The target was a lipoyl-binding domain-containing protein from Bacteroidota.

Target sequence: MKYDILVTEQGEYKTTFSRKYLIRKNYAPLNIKNVISAIPGTIIKLNIALKDEVAEGDVLLELDAMKMHNKILAPMSGIIKSIHVTEGVRVPKNFLMVEFE

Starting antibody Fv, with the heavy chain (HC) and light chain (LC) each numbered sequentially: VH: QVQLKQSGAELVRPGASVKLSCKASGYTFTDDDINWLKKRPGQGLEWIARITPETDRIYYNENFKDKATLTAEKSSSNVYMQLSSLTSEDSAVYFCARGQYDPDDYWISRMDVWGTGTTVTVSS VL: DIVMTQSQKFMSTSGGDRVSITCKTSQNVYNLVAWFQQKPGQSPKLLIYSASNRHTGVSDRFTGSGSGTEFIFTISYAQSEDLADYFCHQDFKFPLTFGAGTKLELK

Backbone model:
């Protein structure tokens, strides 16, 4: 299962790029190991630490964006390789926040 | 027309508590945040906390977590800050300031409107 | 905490000259720096936000520049009404922090 996290005013959604795009580029899957911000916001809670084992759907962190409390969910089960944010930090759009091993 | 009206000066004894108010007018109260700040003579501004009235989320400066408590009252467009266990170090001018977010780019935020300040004097 | 350093505590003007104030940050704050003016007995007034954007109604004599860890605030033609304290502020990371200020005085 391969998808990106889409953060909206109503919450978070999992999505995929179109199959036509993926077939034409190469056969490497989308890198779901990279959790990026879909919109700018402030990190208000960080629920993980380095080397934590998490399950798909676990809340990794919470983002205050568009006056909404947005939960960023784990796109896969796995181990947290790196964390590029801390609580109280503002992130721009398309910022790499968390990496899986 | 956007205004933040702050309560009047306070003369208080050590160990007491005081509750300061900041009334917003001229905009939709729940659209923006309110910050509280402390200014002592000869020192820079210190940020105390930010409250988001729409959600009641509050971020405190760790140095003020045991000193300040923020609340918001949506019906009256008021934000309150209670300062507890007052000492002479709490004597200062306290400001409230609106934290305005650009509706088209939440990366842009600014303290664009300030109250006139409330002087708190803790007697020795 | 992110330390905001204004190396000049005081600056002097004869009027009509260009005045520049530097603010250095202890870590990258991107463009999330604002500049404020404060006169004695008054509340701070926002002049510049997001490093280089003038707030509504602010004279074009005031400009800001910089990104990352170094920011500059400039008054093109200093006037008597510009005598005040000027300080930088970062809105990147909690706790929000301020520079200690630079007082602009008449020479």
């Amino acid at each position: 299962m391969k998808y990106d996290i889409l953060v909206t005013e109503q919450g978070e959604y999992k999505t995929t790029f179109s199959r036509k795009y993926l077939i034409r580029k190469n056969y490497a899957p989308l890198n779901i190991k990279n959790v990026i911000s879909a919109i700018p916001g402030t990190i208000i809670k960080l629920n993980i630490a380095l080397k934590d084992e998490v399950a798909e759907g676990d809340v990794l962190l919470e983002l205050d964006a568009m006056k909404m409390h947005n939960k960023i969910l784990a796109p896969m089960s796995g181990i947290i390789k790196s964390i590029h944010v801390t609580e109280g930090v503002r992130v721009p759009k398309n910022f790499l926040m968390v990496e899986f091993e | 027309q956007v205004q933040l009206k702050q309560s009047g000066a306070e003369l208080v004894r050590p160990g007491a508590s005081v509750k300061l108010s900041c009334k917003a007018s001229g905009y939709t109260f729940t659209d923006d945040d309110i910050n509280w700040l402390k200014k002592r003579p000869g020192q820079g501004l210190e940020w105390i906390a930010r409250i988001t009235p729409e959600t009641d989320r509050i971020y405190y400066n760790e140095n003020f977590k045991d000193k300040a408590t923020l609340t918001a009252e949506k019906s009256s467009s008021n934000v309150y800050m209670q300062l507890s266990s007052l000492t002479s170090e709490d004597s200062a001018v306290y400001f409230c300031a609106r934290g305005q977010y650009d509706p088209d780019d939440y990366w842009i935020s600014r303290m664009d409107v300030w109250g006139t300040g409330t002087t708190v004097t803790v007697s020795s | 905490d992110i330390v905001m350093t204004q190396s000049q505590k005081f600056m002097s003007t004869s009027g009509g000259d260009r005045v520049s104030i530097t603010c250095k940050t202890s870590q990258n704050v991107y463009n999330l720096v604002a500049w404020f003016q404060q006169k004695p007995g008054q509340s701070p007034k926002l002049l510049i936000y997001s490093a280089s954007n003038r707030h509504t109604g602010v004279s074009d004599r005031f400009t800001g520049s910089g990104s990352g860890t170094e920011f500059i605030f400039t008054i093109s033609y200093a006037q008597s009404e510009d005598l005040a304290d000027y300080f930088c502020h970062q809105d990147f990371k909690f706790p929000l922090t301020f520079g200690a200020g630079t007082k602009l005085e008449l020479k």

All structures and outcomes here were predicted by a model, and none was tested in the lab.

The first variant was HC p.Asp33Pro, at a CDR-H1 aspartate that had no consistent contact with the target. Predicted binding was reduced, and the starting design remained the incumbent. The variant could not be placed reliably on the target, so there were no new contacts to explain the result. Proline restricts the backbone, which may not have suited the loop in this sequence background.

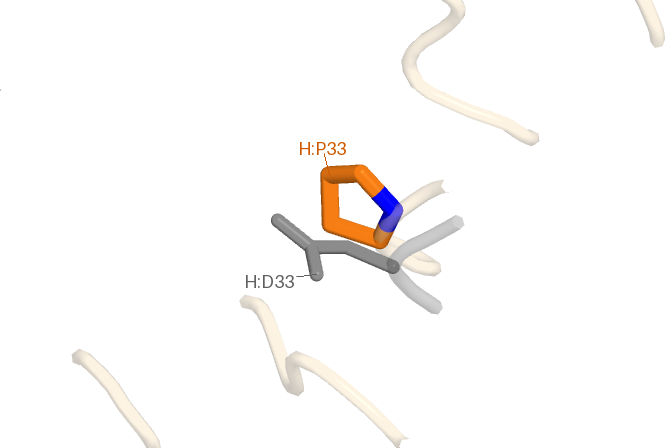
HC p.Asp33Pro, with the old side chain in gray and the new one in orange; target residues are blue in the close-ups, though none is near enough to appear here. The close-ups each come from a single predicted structure, whose polar contacts are dashed; a bond that most other predictions lack is treated as absent in the text.

Next came HC p.Tyr106Pro + HC p.Ile108Asp + LC p.Phe92Tyr. In CDR-H3, HC Tyr106 had rested against target Ala65 and Met66 and made a backbone hydrogen bond to target Arg90, which HC Ile108 only grazed. In CDR-L3, LC Phe92 had lain against target Val89 and Arg90, with a hydrogen bond between its backbone and that of Arg90. The combination was expected to be a weaker binder and was dropped. No trustworthy binding mode emerged. Losing the tyrosine ring while stiffening CDR-H3 was one plausible cause, but the three changes could not be judged separately.

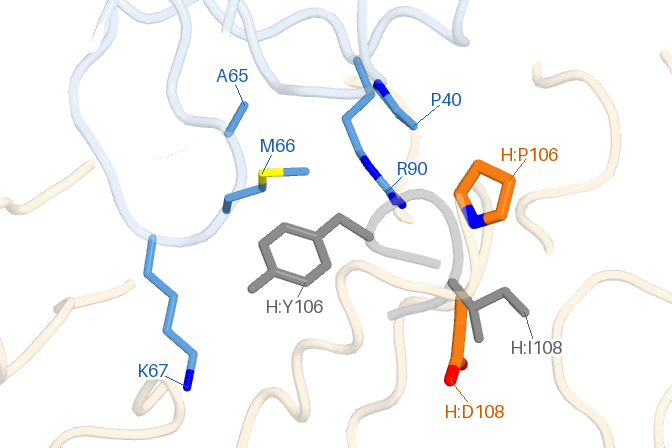
HC p.Tyr106Pro + HC p.Ile108Asp, overlaid on the earlier design's pose, with target Pro40, Ala65, Met66, Lys67 and Arg90.

LC p.Tyr30Thr replaced a CDR-L1 tyrosine that just brushed target Phe95. Relative to the incumbent, predicted binding fell. The modelled complex was too uncertain to read contacts from, and such a light touch hardly accounted for the loss. The ring may have helped support the neighbouring loops in a way that a small, branched threonine could not.

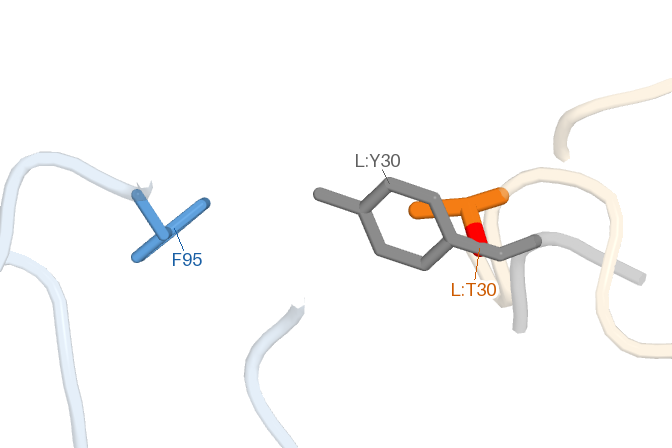
LC p.Tyr30Thr beside target Phe95.

HC p.Glu54Asp shortened a CDR-H2 side chain that had leaned on target Lys67. This variant was expected to bind more weakly, leaving the starting design in place. Its position on the target was unresolved. Because aspartate keeps the negative charge but is one methylene shorter, the likely issue was reach toward the lysine or the local shape of the loop.

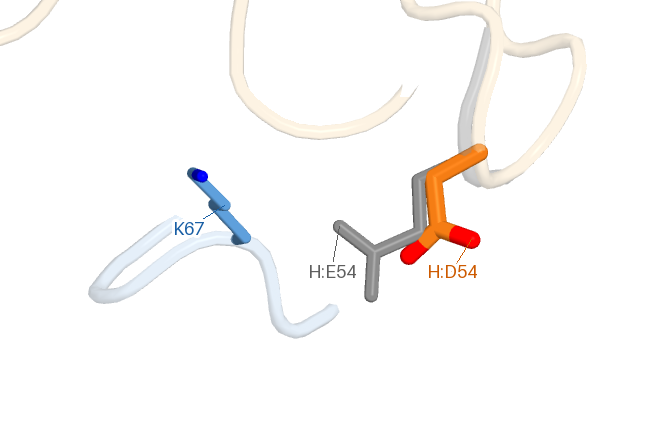
HC p.Glu54Asp with target Lys67, superimposed on the earlier design's pose.

HC p.Gln100Arg introduced a positive charge at a CDR-H3 position that had not engaged the target in any lasting way. Predicted binding improved, and this variant became the incumbent. The arginine found no regular partner on the target either, so direct contacts did not explain the gain. An effect on loop conformation or overall charge was possible.

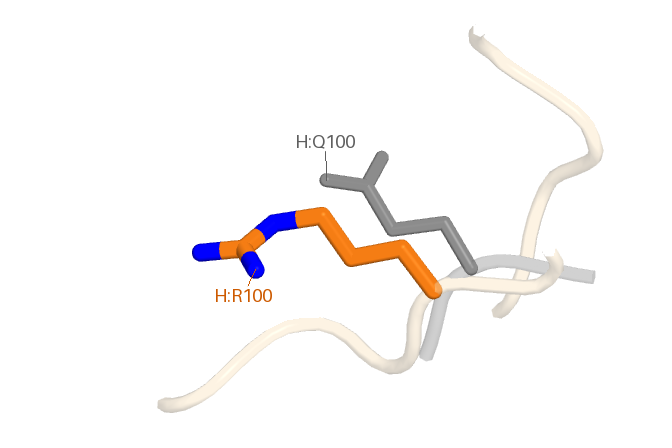
HC p.Gln100Arg, with no target residue close enough to show.

On that background, HC p.Arg57Phe changed a CDR-H2 arginine that had sat against target Ile44 and hydrogen-bonded to target His69. Predicted binding was essentially unchanged, and the change was not kept. The phenyl ring lay against both Ile44 and His69, while a hydrogen bond from HC Tyr59 to target Asp64 disappeared. It looked like an even trade of polar interactions for nonpolar contact on these target strands.

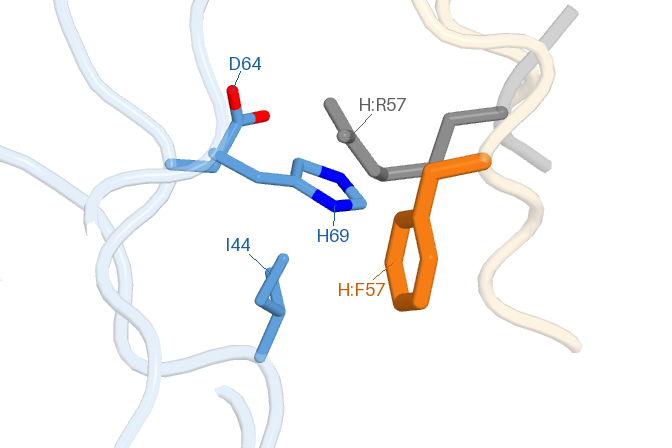
HC p.Arg57Phe with target Ile44, Asp64 and His69.

LC p.Phe92Trp enlarged the CDR-L3 ring that had covered target Val89 and Arg90, at the residue whose backbone paired with that of Arg90. Predicted binding was sharply reduced, so the incumbent stayed. No dependable bound arrangement was found. The bulkier indole may have been hard to fit where the two backbones had to approach closely.

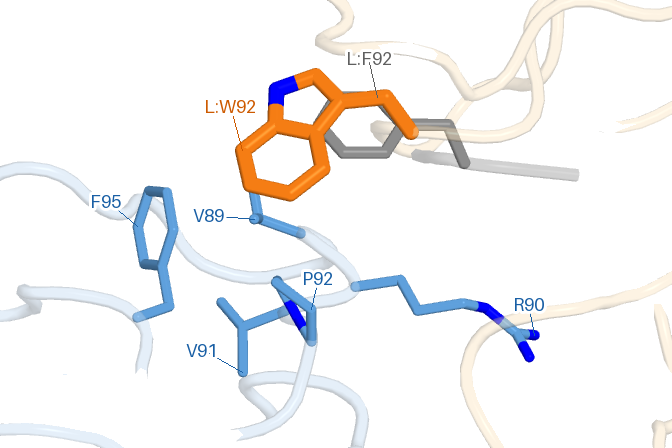
LC p.Phe92Trp among target Val89, Arg90, Val91, Pro92 and Phe95.

The following variant was HC p.Asp56Gly + HC p.Arg100Gln + HC p.Pro103Glu, with one change in CDR-H2 and two in CDR-H3. None of the outgoing residues had kept a persistent contact with the target. The result was expected to be a much weaker binder and was discarded. It gave no credible complex to inspect. Undoing the helpful arginine probably contributed, and adding a glycine while removing a proline could have loosened the loops, although the share of each change was unknown.

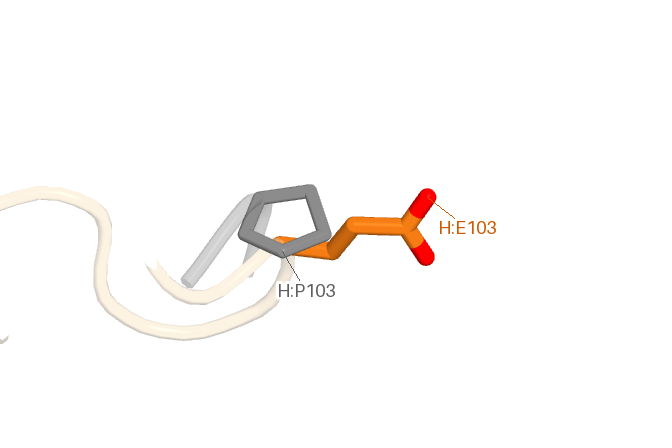
HC p.Pro103Glu, laid over the earlier design's pose, with no target residue within drawing range.

HC p.Arg57Phe + HC p.Tyr106Leu + LC p.Lys93Leu altered three loops at once. In the incumbent, HC Arg57 had contacted target Ile44 and hydrogen-bonded to target His69. HC Tyr106 had rested on target Met66, with its backbone bonded to target Arg90, and LC Lys93 had lain against target Val89. Together the changes gave a stronger predicted binder, and all three were carried forward.

The Fv shifted on the target. HC Phe57 met target Ile44 and His69, HC Leu106 settled against target Pro40 and Met66, and LC Leu93 covered target Gly88 and Val89. The backbone hydrogen bond from HC position 106 was gone, as was the bond between HC Tyr59 and target Asp64. Broader nonpolar contact in the shifted pose may have outweighed those losses. Since HC p.Arg57Phe alone had been neutral, the gain seemed to need at least one of the leucines, but neither was tested separately.

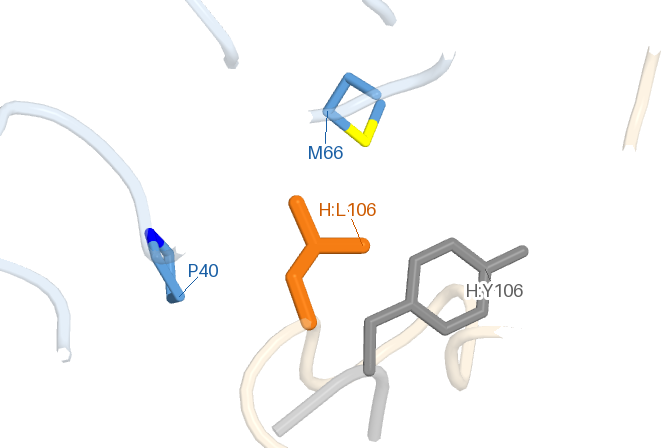
HC p.Tyr106Leu with target Pro40 and Met66.

HC p.Gly99Leu added a side chain at the base of CDR-H3, where the glycine had made no sustained contact with the target. Predicted binding improved greatly, making this the new incumbent. The leucine did not consistently reach the target either, so its contacts offered no explanation. Glycine allows many backbone conformations, and leucine may have narrowed that range or filled space within the Fv, holding the loop in a useful shape.

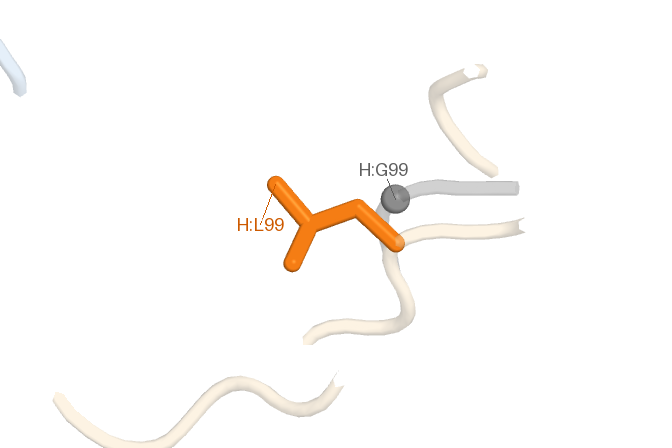
HC p.Gly99Leu, with no target residue near enough to be drawn.

Then came HC p.Asp31Val + HC p.Thr52Lys + LC p.Leu32Ile. HC Asp31 in CDR-H1 had lain against target Lys67 and formed a salt bridge with it, HC Thr52 in CDR-H2 had skimmed target Asp64, and LC Leu32 in CDR-L1 had pressed against target Arg90. Predicted binding dropped a long way, and the set was rejected.

HC Lys52 did form a salt bridge with target Asp64 and a hydrogen bond to the backbone of target Met66, and HC Tyr59 regained its bond to Asp64. However, HC Val31 gave up target Lys67 for a glancing contact with Met66, LC Ile32 scarcely reached target Arg90, and LC Asp91 lost its salt bridge to that arginine. The new interactions apparently could not repay the damage around these two basic target residues, though no single change could be blamed.

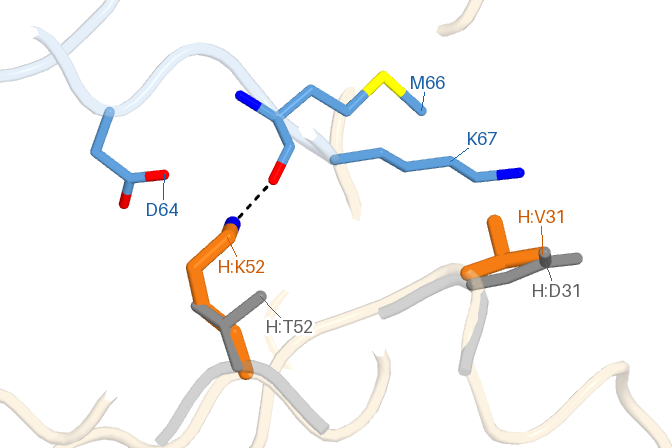
HC p.Thr52Lys + HC p.Asp31Val with target Asp64, Met66 and Lys67.

HC p.Asp33Pro was tried again, now in an incumbent where the aspartate sat close to the like charge of target Asp64. This time the variant was expected to be a stronger binder, and it took over as the incumbent. The proline rested against target Met66. Nearby, HC Thr52 gained contact with target Lys67, while HC Asp31 lost its close packing with that lysine but kept the salt bridge. Replacing a repulsive charge with a small nonpolar ring was the likely benefit. In the starting design the aspartate had shown no such proximity, which may be why the same change had fared differently there.

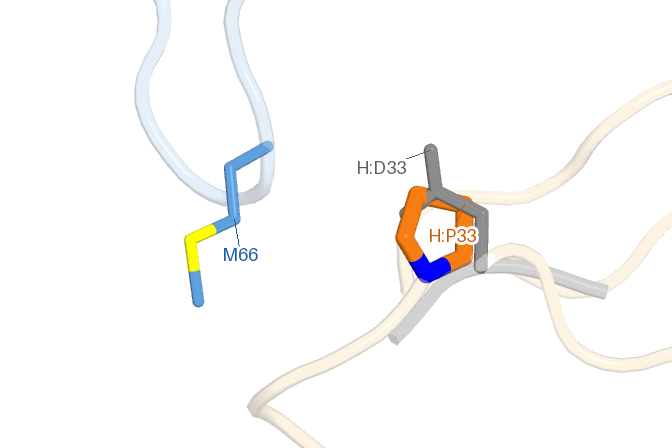
HC p.Asp33Pro next to target Met66.

LC p.Phe92Trp was also repeated, with the phenylalanine still lying against target Val89 and Arg90 and sharing a backbone hydrogen bond with the latter. Predicted binding was reduced, and phenylalanine was retained. The tryptophan preserved the backbone bond and the Val89 contact but no longer nestled against Arg90. Taken with the earlier attempt, this suggested that the smaller ring fitted better alongside the target's arginine.

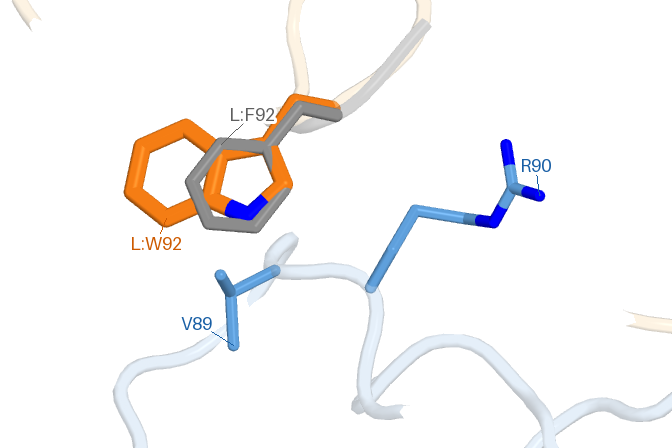
LC p.Phe92Trp with target Val89 and Arg90.

HC p.Pro103Glu, on its own, replaced a CDR-H3 proline that had no stable partner on the target. Predicted binding stayed about level, and the incumbent was kept. The glutamate likewise formed no lasting contact, so the position appeared tolerant. That hinted that the other two changes had driven the loss in the earlier triple containing it, although the background had since changed.

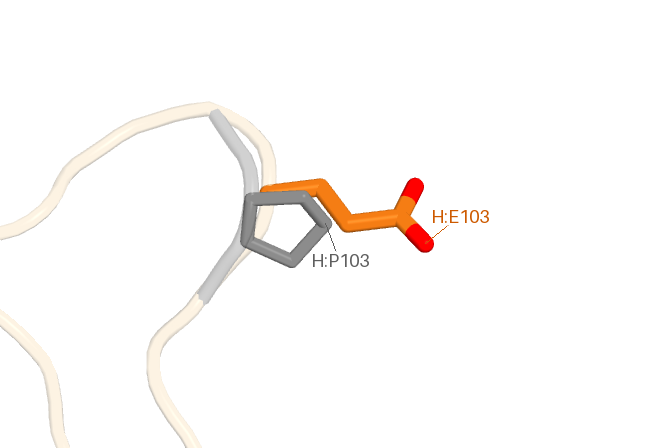
HC p.Pro103Glu, with no target residue close enough to include.

HC p.Tyr101Trp put a larger aromatic group in place of a CDR-H3 tyrosine that had leaned on target Met66. The variant was expected to be a weaker binder and was not adopted. The tryptophan lost Met66 and made only a faint contact with target Arg90, while HC Tyr59 no longer lay against target Glu87. The indole probably could not occupy the tyrosine's place beside the methionine.

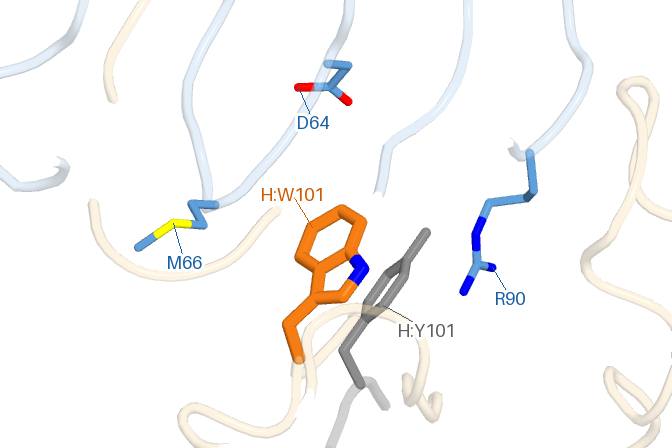
HC p.Tyr101Trp with target Asp64, Met66 and Arg90.

The best design overall carried HC p.Asp33Pro + HC p.Arg57Phe + HC p.Gly99Leu + HC p.Gln100Arg + HC p.Tyr106Leu + LC p.Lys93Leu. It was expected to be a much stronger binder than the starting Fv, and its interface was modelled with confidence.

Its sequence: VH: QVQLKQSGAELVRPGASVKLSCKASGYTFTDDPINWLKKRPGQGLEWIARITPETDFIYYNENFKDKATLTAEKSSSNVYMQLSSLTSEDSAVYFCARLRYDPDDLWISRMDVWGTGTTVTVSS VL: DIVMTQSQKFMSTSGGDRVSITCKTSQNVYNLVAWFQQKPGQSPKLLIYSASNRHTGVSDRFTGSGSGTEFIFTISYAQSEDLADYFCHQDFLFPLTFGAGTKLELK

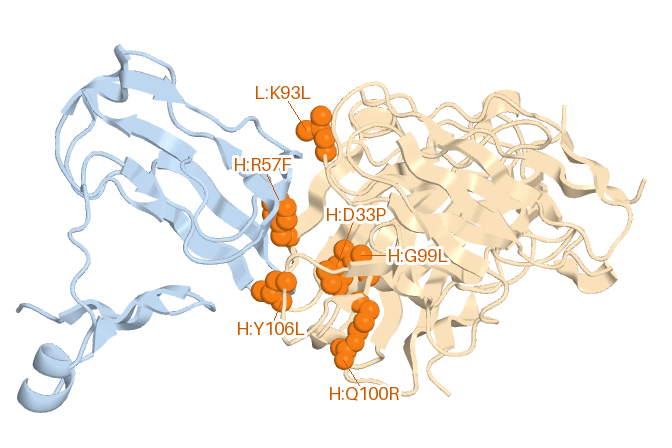
The whole final complex, with the target in pale blue, the binder in pale orange and the side chains that differ from the start as orange spheres.

The predictions favored a binder that surrounded target Arg90 and paired with its strand. LC Asp91 supplied the salt bridge, HC Ser109 added a hydrogen bond, and LC Leu32, LC Phe92 and HC Trp107 provided nonpolar walls, with the tryptophan also covering target Pro40, Val91 and Pro92. The backbones of LC Phe92 and LC Phe94 bonded to those of target Arg90 and Gly88, respectively, with LC Leu93 lying along the strand between them.

Around target Met66, the preference was for nonpolar or aromatic side chains of modest size, namely HC Pro33, Tyr101 and Leu106. Target Lys67 next door was matched by acidic HC Asp31 and Glu54, together with HC Thr52. Target Ile44 and His69 accepted either arginine or phenylalanine at HC position 57, and HC Tyr59 spanned target Ile44 and Glu87. HC Leu99 and Arg100 were favored even without regular target contacts.

The predictions argued against tryptophan at LC position 92 or HC position 101, against the smaller replacements tried for HC Glu54 and LC Tyr30, and against leaving an acidic side chain close to target Asp64. They also disfavored gaining a salt bridge to that aspartate at the cost of those to target Lys67 and Arg90.